A binding site that combines greasy side chains with many positive charges poses a double problem. Its partner must cover the hydrophobic surface while leaving the arginines and lysines either paired or in water. The target here, a polyketide cyclase / dehydrase and lipid transport protein from Pseudorhodobacter, presents such a site to a three-helix minibinder of 75 residues.

Target sequence: MKLTAKEDIEAPIAFVNAVLTDFETWERAAMRRGADVERTDRMPALGVGMEWKVAFTFRGKTRKLNIKLASMLAEQSLGFDVMSKPAEAVFGIEMAEMGPRRTRIVLTMELKPRTLAARLFLQSLKLAKAKVNRRFTLRLSQLCAGVEDRYRNREKV

Starting binder: GDSSGEDRARWGVLRDVLVMVAAGDYEGVKTLEDAKKEALDDFKAFLALDGDADEESEASVAKLDAWLATVEESQ

Structure prediction before any mutation:
């Protein structure tokens, strides 16, 4: 199953790329919400091969998965392999320069179930694909608005 | 633009991805009926992550519930 969302940001692509590749900020956002996030690679700098182990609570149960940065082209794309016992996904972020202060972001996610229960859940996502994809787009829009606002306020801070 | 707004938006994107990939991890599930129940409950919880259920979410849950009733061991 594939999900996709796109949104434009009124900011230069270099600024957008720098904000989105600040992975520590993503880690802290998750940890503030009670997720356990641990780097499992030993890379000294940003790059392909960075890997995280994530544990979080959903419906009163601990859920676990691994995330690996599998591809990165600066100011163009990021690709992540997301792996759990029940399922796997490829999550992609594409960036395109639409103008000197305008960047287009495209998020993509392709899900593959590994168990019967995950296949049943994935079928539920298919039955509600329009709703699920609209929420995916709303999340992206909220993120893009935050990045755009950071760009506008960069000189005031 | 404050850091809490962007931080919440980052979590919103990340959380949906995490839940969609980690759903269906049911320790001790031994029957098809247990798997159906867990899938339905995970789907309900996923739809409710940002607030109260709406009519569209309730309709989607009803469709899933009806579809699950047709799923059998040989599938």
């Amino acid at each position: 199953m594939k999900l996709t969302a796109k949104e434009d940001i009124e900011a230069p692509i270099a600024f957008v790329n720098a904000v989105l590749t600040d992975f520590e900020t993503w880690e802290r956002a998750a940890m503030r919400r009670g997720a356990d996030v641990e780097r499992t690679d030993r890379m000294p700098a940003l790059g392909v091969g960075m890997e995280w182990k994530v544990a979080f609570t959903f419906r009163g149960k601990t859920r676990k998965l691994n995330i690996k940065l599998a591809s990165m082209l600066a100011e163009q794309s990021l690709g992540f392999d997301v792996m759990s016992k029940p399922a796997e996904a490829v999550f992609g972020i594409e960036m395109a320069e639409m103008g000197p202060r305008r960047t287009r972001i495209v998020l993509t996610m392709e899900l593959k179930p590994r168990t019967l229960a995950a296949r049943l859940f994935l079928q539920s996502l298919k039955l509600a694909k329009a709703k699920v994809n609209r929420r995916f787009t709303l999340r992206l829009s909220q993120l893009c608005a935050g990045v755009e606002d950071r760009y506008r306020n960069r000189e005031k801070v | 633009g404050d850091s809490s707004g962007e931080d919440r938006a980052r979590w919103g994107v990340l959380r949906d991805v995490l839940v969609m990939v980690a759903a269906g991890d049911y320790e001790g599930v031994k029957t098809l009926e247990d798997a159906k129940k867990e899938a339905l409950d995970d789907f309900k919880a996923f739809l409710a992550l940002d607030g109260d259920a709406d009519e569209e979410s309730e309709a989607s849950v009803a469709k899933l519930d009806a579809w699950l009733a047709t799923v059998e061991e040989s599938q």

All structures and binding effects are computed rather than measured, and may be mistaken. Each mutant is compared with the template, the best design so far, and every swap is in the binder.

With L32I/D54W, predicted binding is unchanged. Leu32 in helix 2 rests on target Leu116, which isoleucine only grazes. Loop residue Asp54 pairs with target Lys131, whereas tryptophan finds no lasting partner. Neither original contact appears essential.

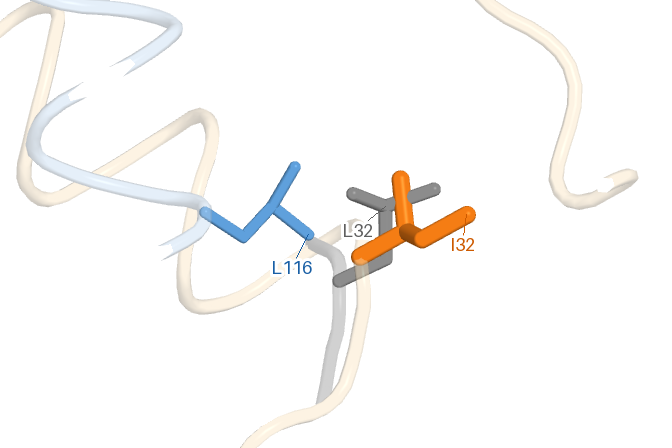
L32I beside target Leu116, with the old side chain gray, the new one orange and target residues blue. Here and below, any dashes link polar atoms that lie close in one sampled model; only those that persist from model to model count as bonds in the text.

R10L/G12S ranks level with the template. Arg10 in helix 1 donates a hydrogen bond to the backbone of target Val19 but lies near the like charge of target Arg150. Leucine gives up both the bond and the repulsion, which may cancel, and lies against target Trp26 and Leu143. Ser12, like the glycine, hardly reaches target Arg139.

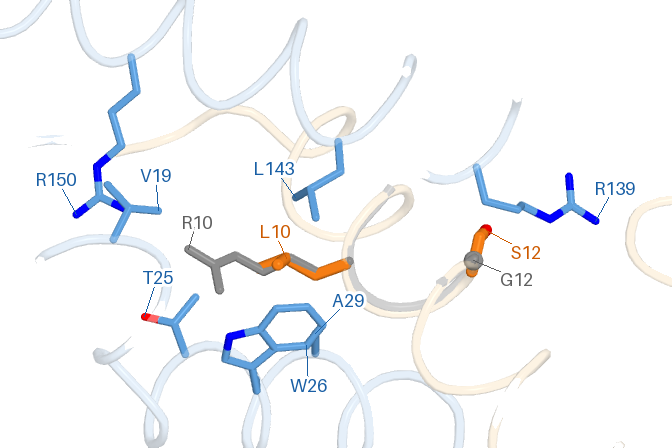
R10L/G12S among target Val19, Trp26, Arg139, Leu143 and Arg150.

G12S/M20L also leaves predicted binding unchanged. Met20 sits among target Leu3, Met109, Leu111 and Leu125. Leucine exchanges Leu3 for Phe121 in that hydrophobic cluster, which seems to accept either shape. Ser12 again stays at the margin of target Arg139.

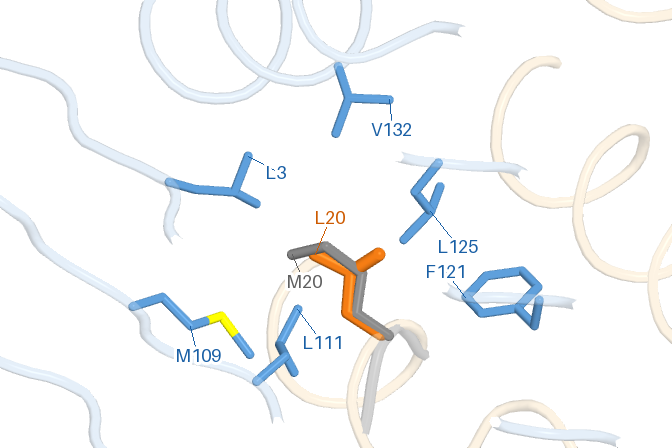
M20L with target Leu3, Met109, Leu111, Phe121 and Leu125.

The mutant A23L/F43R is expected neither to help nor to hurt. Leu23 keeps alanine's contact with target Phe121 and extends to Phe58 and Arg63. Arg43 loses the phenyl ring's contacts with target Phe121 and Ala128, but still lies along Ser124 and Leu125 and hydrogen-bonds to the Ser124 backbone. Gains may offset losses.

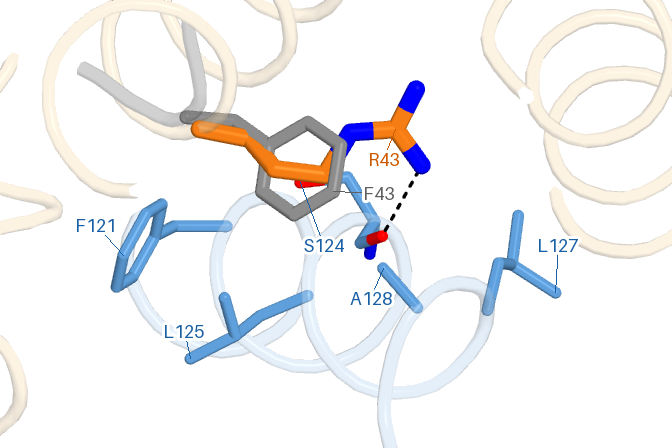
F43R with target Phe121, Ser124, Leu125 and Ala128.

For R10E/L68M the ranking is about the same. Glu10 turns the repulsion from target Arg150 into a salt bridge and stays against Thr25 and Trp26, but forfeits the bond to target Val19. Met68 in helix 3 covers target Leu120 as leucine does. The better charge match brings no evident net gain.

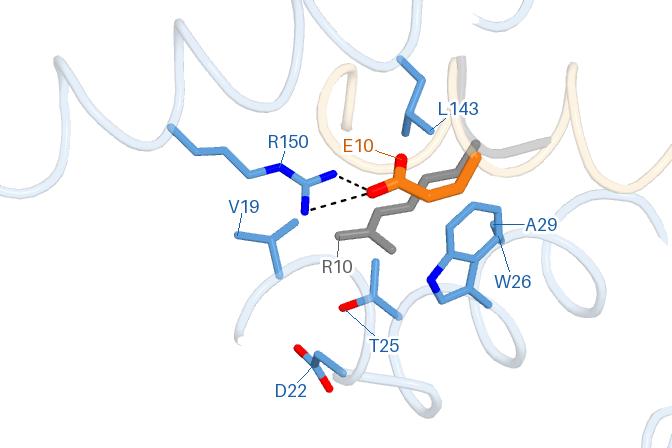
R10E with target Val19, Thr25, Trp26 and Arg150.

Predicted binding is unchanged by E38Q/L47A. In helix 2, the salt bridges from Glu38 to target Arg59 and Lys61 give way to a hydrogen bond with Arg59. Ala47 loses leucine's contact with target Lys131 and its backbone bond to Arg135. Ion pairs compete with water, which may explain why these seem dispensable.

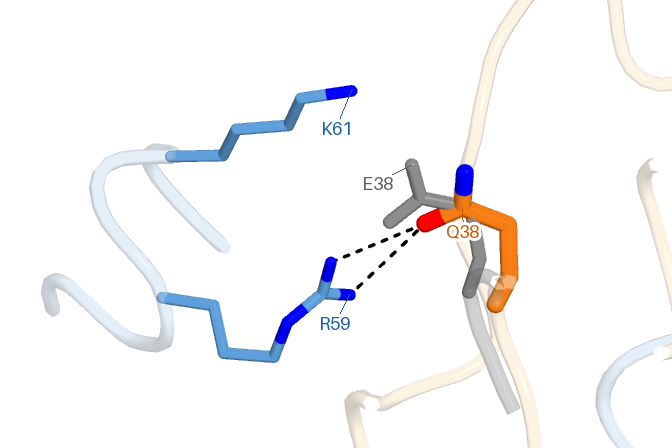
E38Q beside target Arg59 and Lys61.

V21H/A45Y ranks alongside the template. His21 keeps valine's backbone hydrogen bond to target Ser84 and its contact with Val82, while shifting from Leu65 and Ala87 toward Ala89, Met109 and Leu111. Tyr45 meets target Phe58 and Arg59, as alanine does. Both positions apparently have room for a ring.

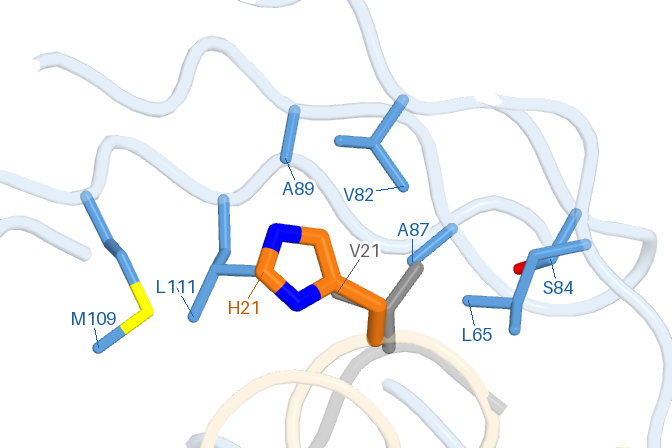
V21H among target Leu65, Val82, Ser84, Ala89 and Met109.

D7Y/D16Q makes no appreciable difference to predicted binding. Asp7 pairs with target Arg32 and Arg33; tyrosine instead lies along that helix and hydrogen-bonds to Arg28. Gln16 surrenders aspartate's salt bridges to target Arg135 and Arg139 but still touches Arg135. The broader tyrosine surface may compensate for the lost ion pairs.

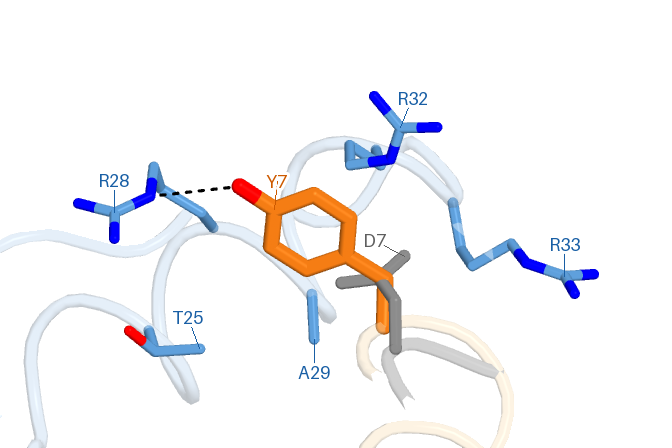
D7Y with target Thr25, Arg28, Ala29, Arg32 and Arg33.

With V19N/D25E, the rank holds steady. Asn19 lies against target Phe56 and Phe58 just as the binder's valine does, and Glu25 keeps the loop's contact with target Pro86. This aromatic patch seems to tolerate a small, neutral polar group.

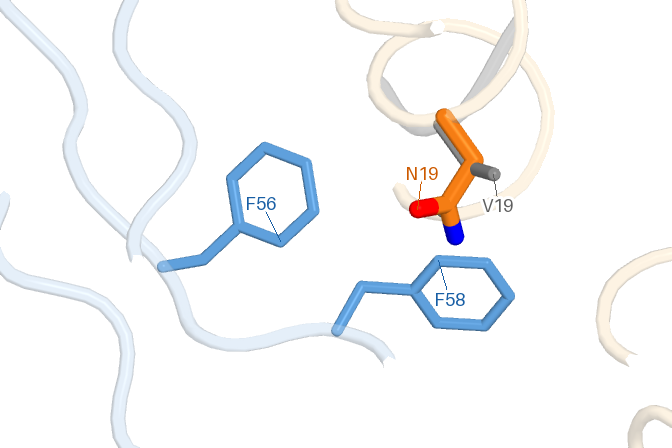
V19N against target Phe56 and Phe58.

G24I/W67L is expected to hurt. Ile24 gains contact with target Ala117, Ala118 and Phe121, but Trp67 spans target Leu120, Gln123 and Leu127, and leucine merely brushes Leu127. Losing that broad ring is a plausible cause, as is forcing a branched residue into a glycine's place in the loop. The mutant does not separate the two.

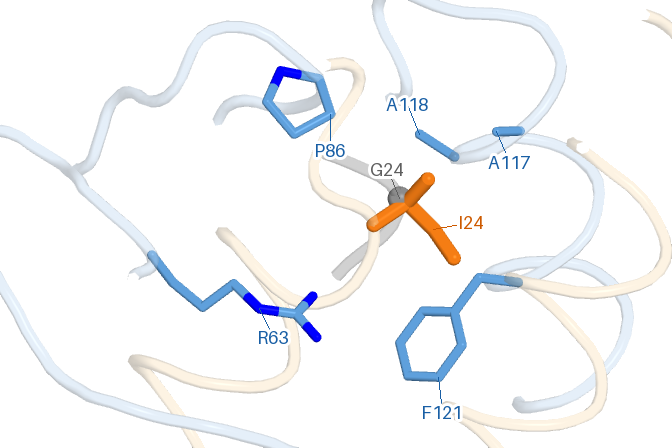
G24I near target Ala117, Ala118 and Phe121.

A9L/E56D leaves predicted binding where it was. Leu9 meets the same target residues as alanine, Gln142 and Leu143, so its extra bulk finds no new partner. Shortening Glu56 to aspartate moves its salt bridge from target Arg134 to Lys131, probably an even trade.

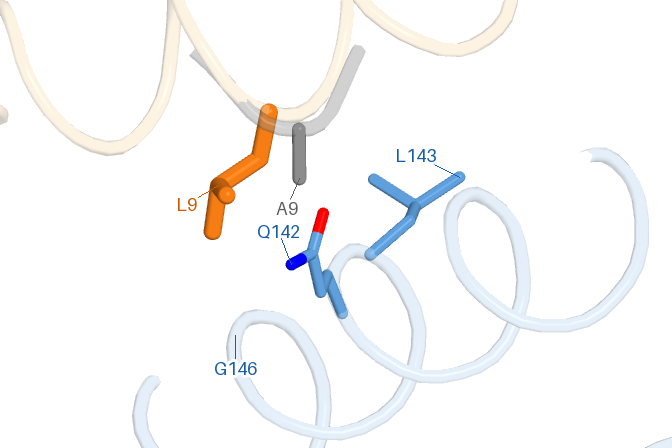
A9L with target Gln142, Leu143 and Gly146.

The mutant W11Y/D41E ranks about the same as the template. Tyrosine takes over tryptophan's place against target Ala30 and Arg33, suggesting that a smaller ring suffices. Glu41 still touches target Arg59, though without aspartate's salt bridge.

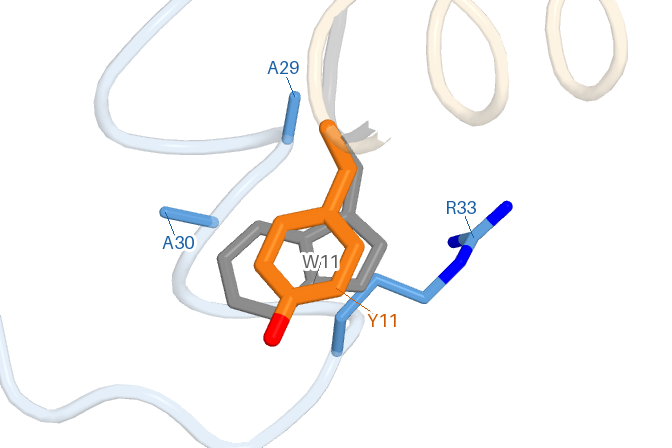
W11Y beside target Ala29, Ala30 and Arg33.

Predicted binding is reduced by V13Y/R15W. Val13 contacts target Arg139 and Leu143; tyrosine leaves Leu143 and reaches Phe91, Leu107 and Phe136. Trp15 removes a repulsion from target Arg139 and meets Phe56. These look like gains, but binder Val17 loses target Phe91, and binder Asp7 and Arg10 lose polar contacts. The large rings may unsettle helix 1, or the tyrosine hydroxyl may be costly to bury.

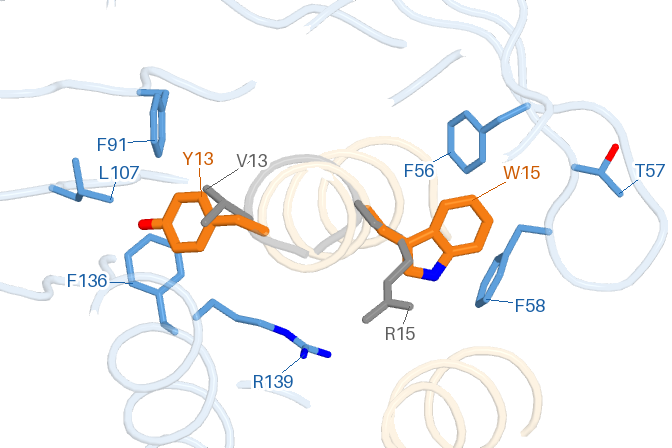
V13Y/R15W with target Phe56, Phe91, Leu107, Phe136 and Arg139.

G12S/E38V ranks higher and becomes the template. Ser12 now rests against target Arg139, while Val38 abandons the salt bridges to target Arg59 and Lys61 and only skims Arg59 and Ala117. Binder Met20 also picks up target Phe121. G12S has appeared in neutral mutants, which hints at a role for valine or for the combination. Removing the charge at 38 is unlikely to be the whole story, since E38Q/L47A does that too. The contacts do not settle the cause.

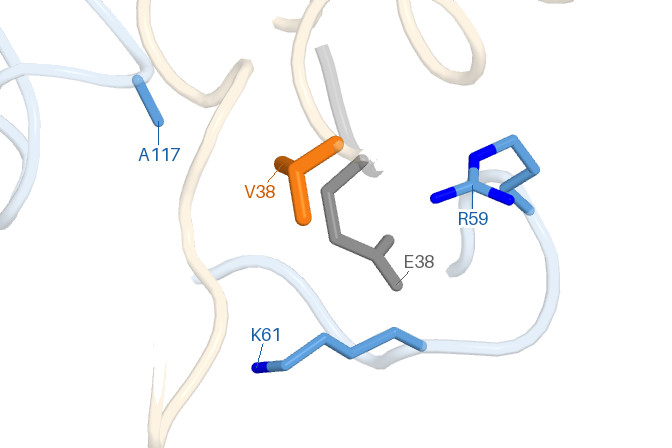
E38V with target Arg59, Lys61 and Ala117.

On this template, V13F/D41E leaves predicted binding unchanged. Phe13 reaches target Phe91, Leu107 and Phe136, as tyrosine does, and also Trp26. Glu41 again loses the salt bridge to target Arg59. Binder Val17 parts from target Phe91 here too, so that loss alone probably does not explain V13Y/R15W; the hydroxyl and Trp15 remain suspects.

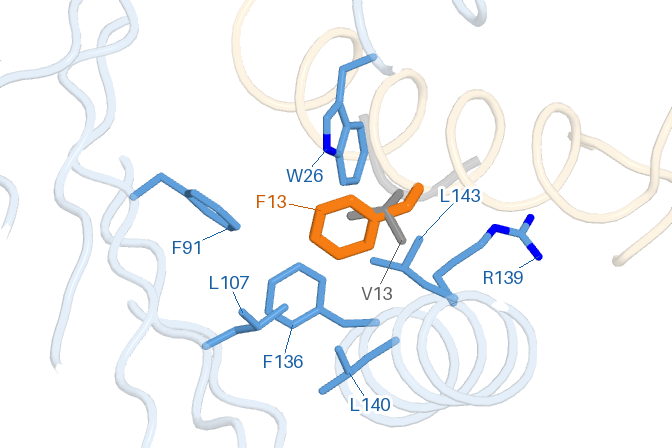
V13F among target Trp26, Phe91, Leu107, Phe136 and Arg139.

D16G/V19R ranks lower. Glycine removes the salt bridges from Asp16 to target Arg135 and Arg139, and is a poor helix former. Arg19 keeps contact with target Phe56 and Phe58 but brings positive charge into an already basic site. Any of these could contribute, though the neutral D7Y/D16Q suggests that losing the bridges need not be costly in itself.

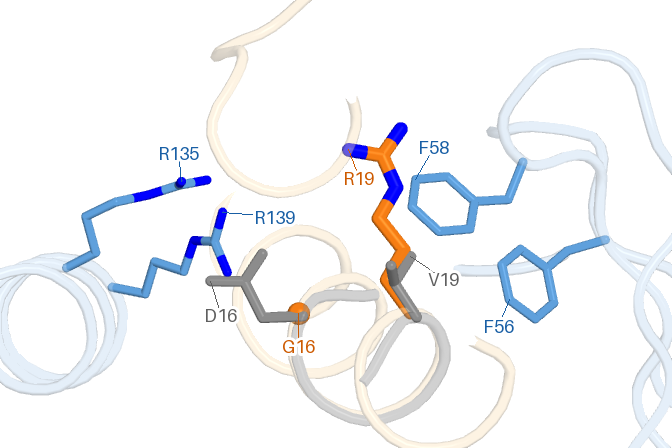
D16G/V19R with target Phe56, Phe58, Arg135 and Arg139.

With Y26D/L64V, predicted binding is improved, and both swaps pass into the template. Before the swap, Tyr26 hydrogen-bonds to target Arg59 and Arg63. Aspartate instead pairs with target Lys85 and touches Thr115, and the backbone of binder Gly24 gains a bond to that threonine. Val64 retains leucine's contacts with target Ser124 and Leu127, while binder Lys63 gains a bond to the Leu127 backbone. A better seated loop is a reasonable inference, but helix 3 may contribute as well.

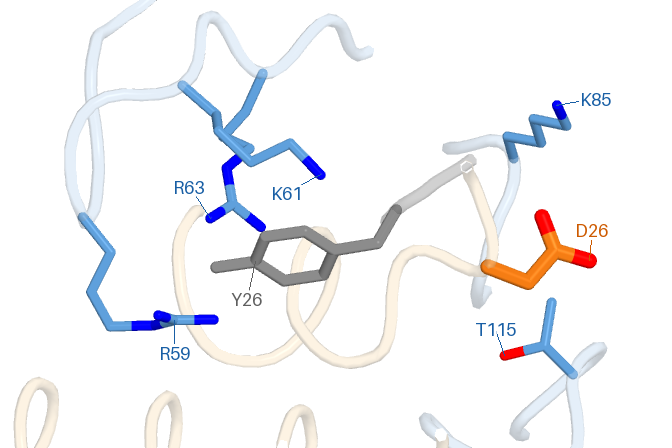
Y26D with target Arg59, Lys61, Arg63, Lys85 and Thr115.

V21A/S60L is expected to have little effect. Ala21 preserves the backbone bond to target Ser84 but loses valine's contacts with Leu65, Val82, Ala87 and Glu88. Leu60 settles against target Ala128 and Lys131, which serine scarcely reaches. Surface gained on helix 3 may repay that lost on helix 1.

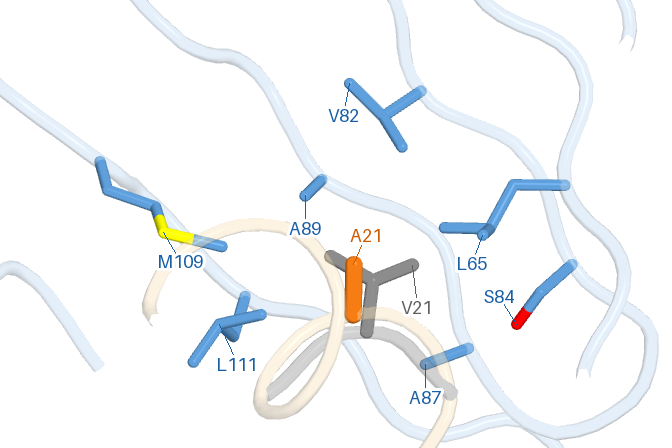
V21A with target Leu65, Val82, Ser84 and Ala87.

D2W/D16Y ranks level with the template. Trp2 finds target Arg32, where aspartate has no stable partner. Tyr16 gives up its predecessor's salt bridges but lies among target Val132, Arg135, Phe136 and Arg139 and hydrogen-bonds to the Val132 backbone. Like glutamine, and unlike glycine, it keeps a side chain against these arginines, which may matter more than charge.

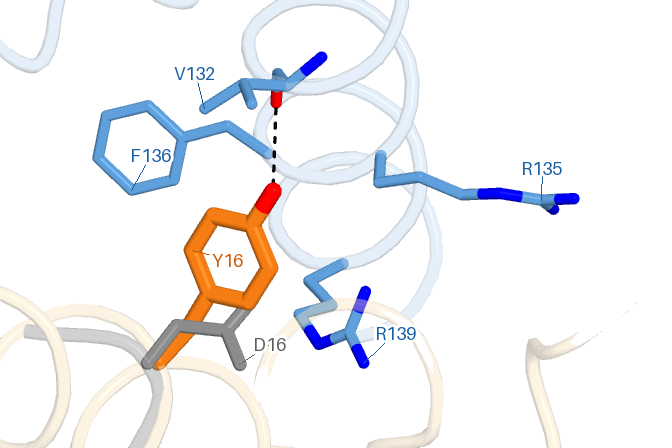
D16Y among target Val132, Arg135, Phe136 and Arg139.

The best design of the series carries G12S/Y26D/E38V/L64V. It ranks far higher than the start, and its interface is predicted with confidence.

Final binder: GDSSGEDRARWSVLRDVLVMVAAGDDEGVKTLEDAKKVALDDFKAFLALDGDADEESEASVAKVDAWLATVEESQ

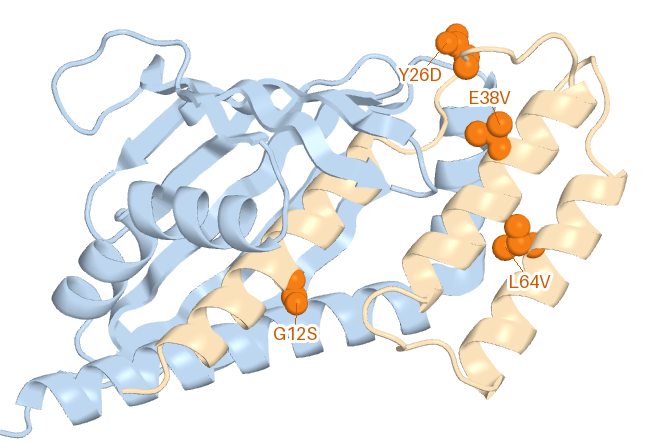
The whole final complex, with the target pale blue, the binder pale orange and the side chains that differ from the start as orange spheres.

The predictions favor a binder that lays hydrophobic side chains across this site. In helix 1, Val17 through Val21 cover target Phe56, Phe58, Leu65, Phe91 and Met109. In helix 2, Phe43 and Phe46 meet target Phe121 and Leu125, and in helix 3, Trp67 spans target Leu120 and Leu127. Exact shape seems negotiable: mutants with phenylalanine at binder position 13, leucine at 20, or histidine or alanine at 21 hold their rank.

Around this core, binder acids such as Asp7, Asp16, Asp42 and Glu56 answer the target's positive charges, although several ion pairs can be traded away without predicted cost. The favored combinations are serine at 12 with valine at 38, and a loop aspartate at 26, facing target Lys85, with valine at 64. The predictions disfavor a branched residue at 24 with loss of the ring at 67, tyrosine at 13 with tryptophan at 15, and glycine at 16 with arginine at 19. Each preference applies to the pair, since none of these swaps is tested alone.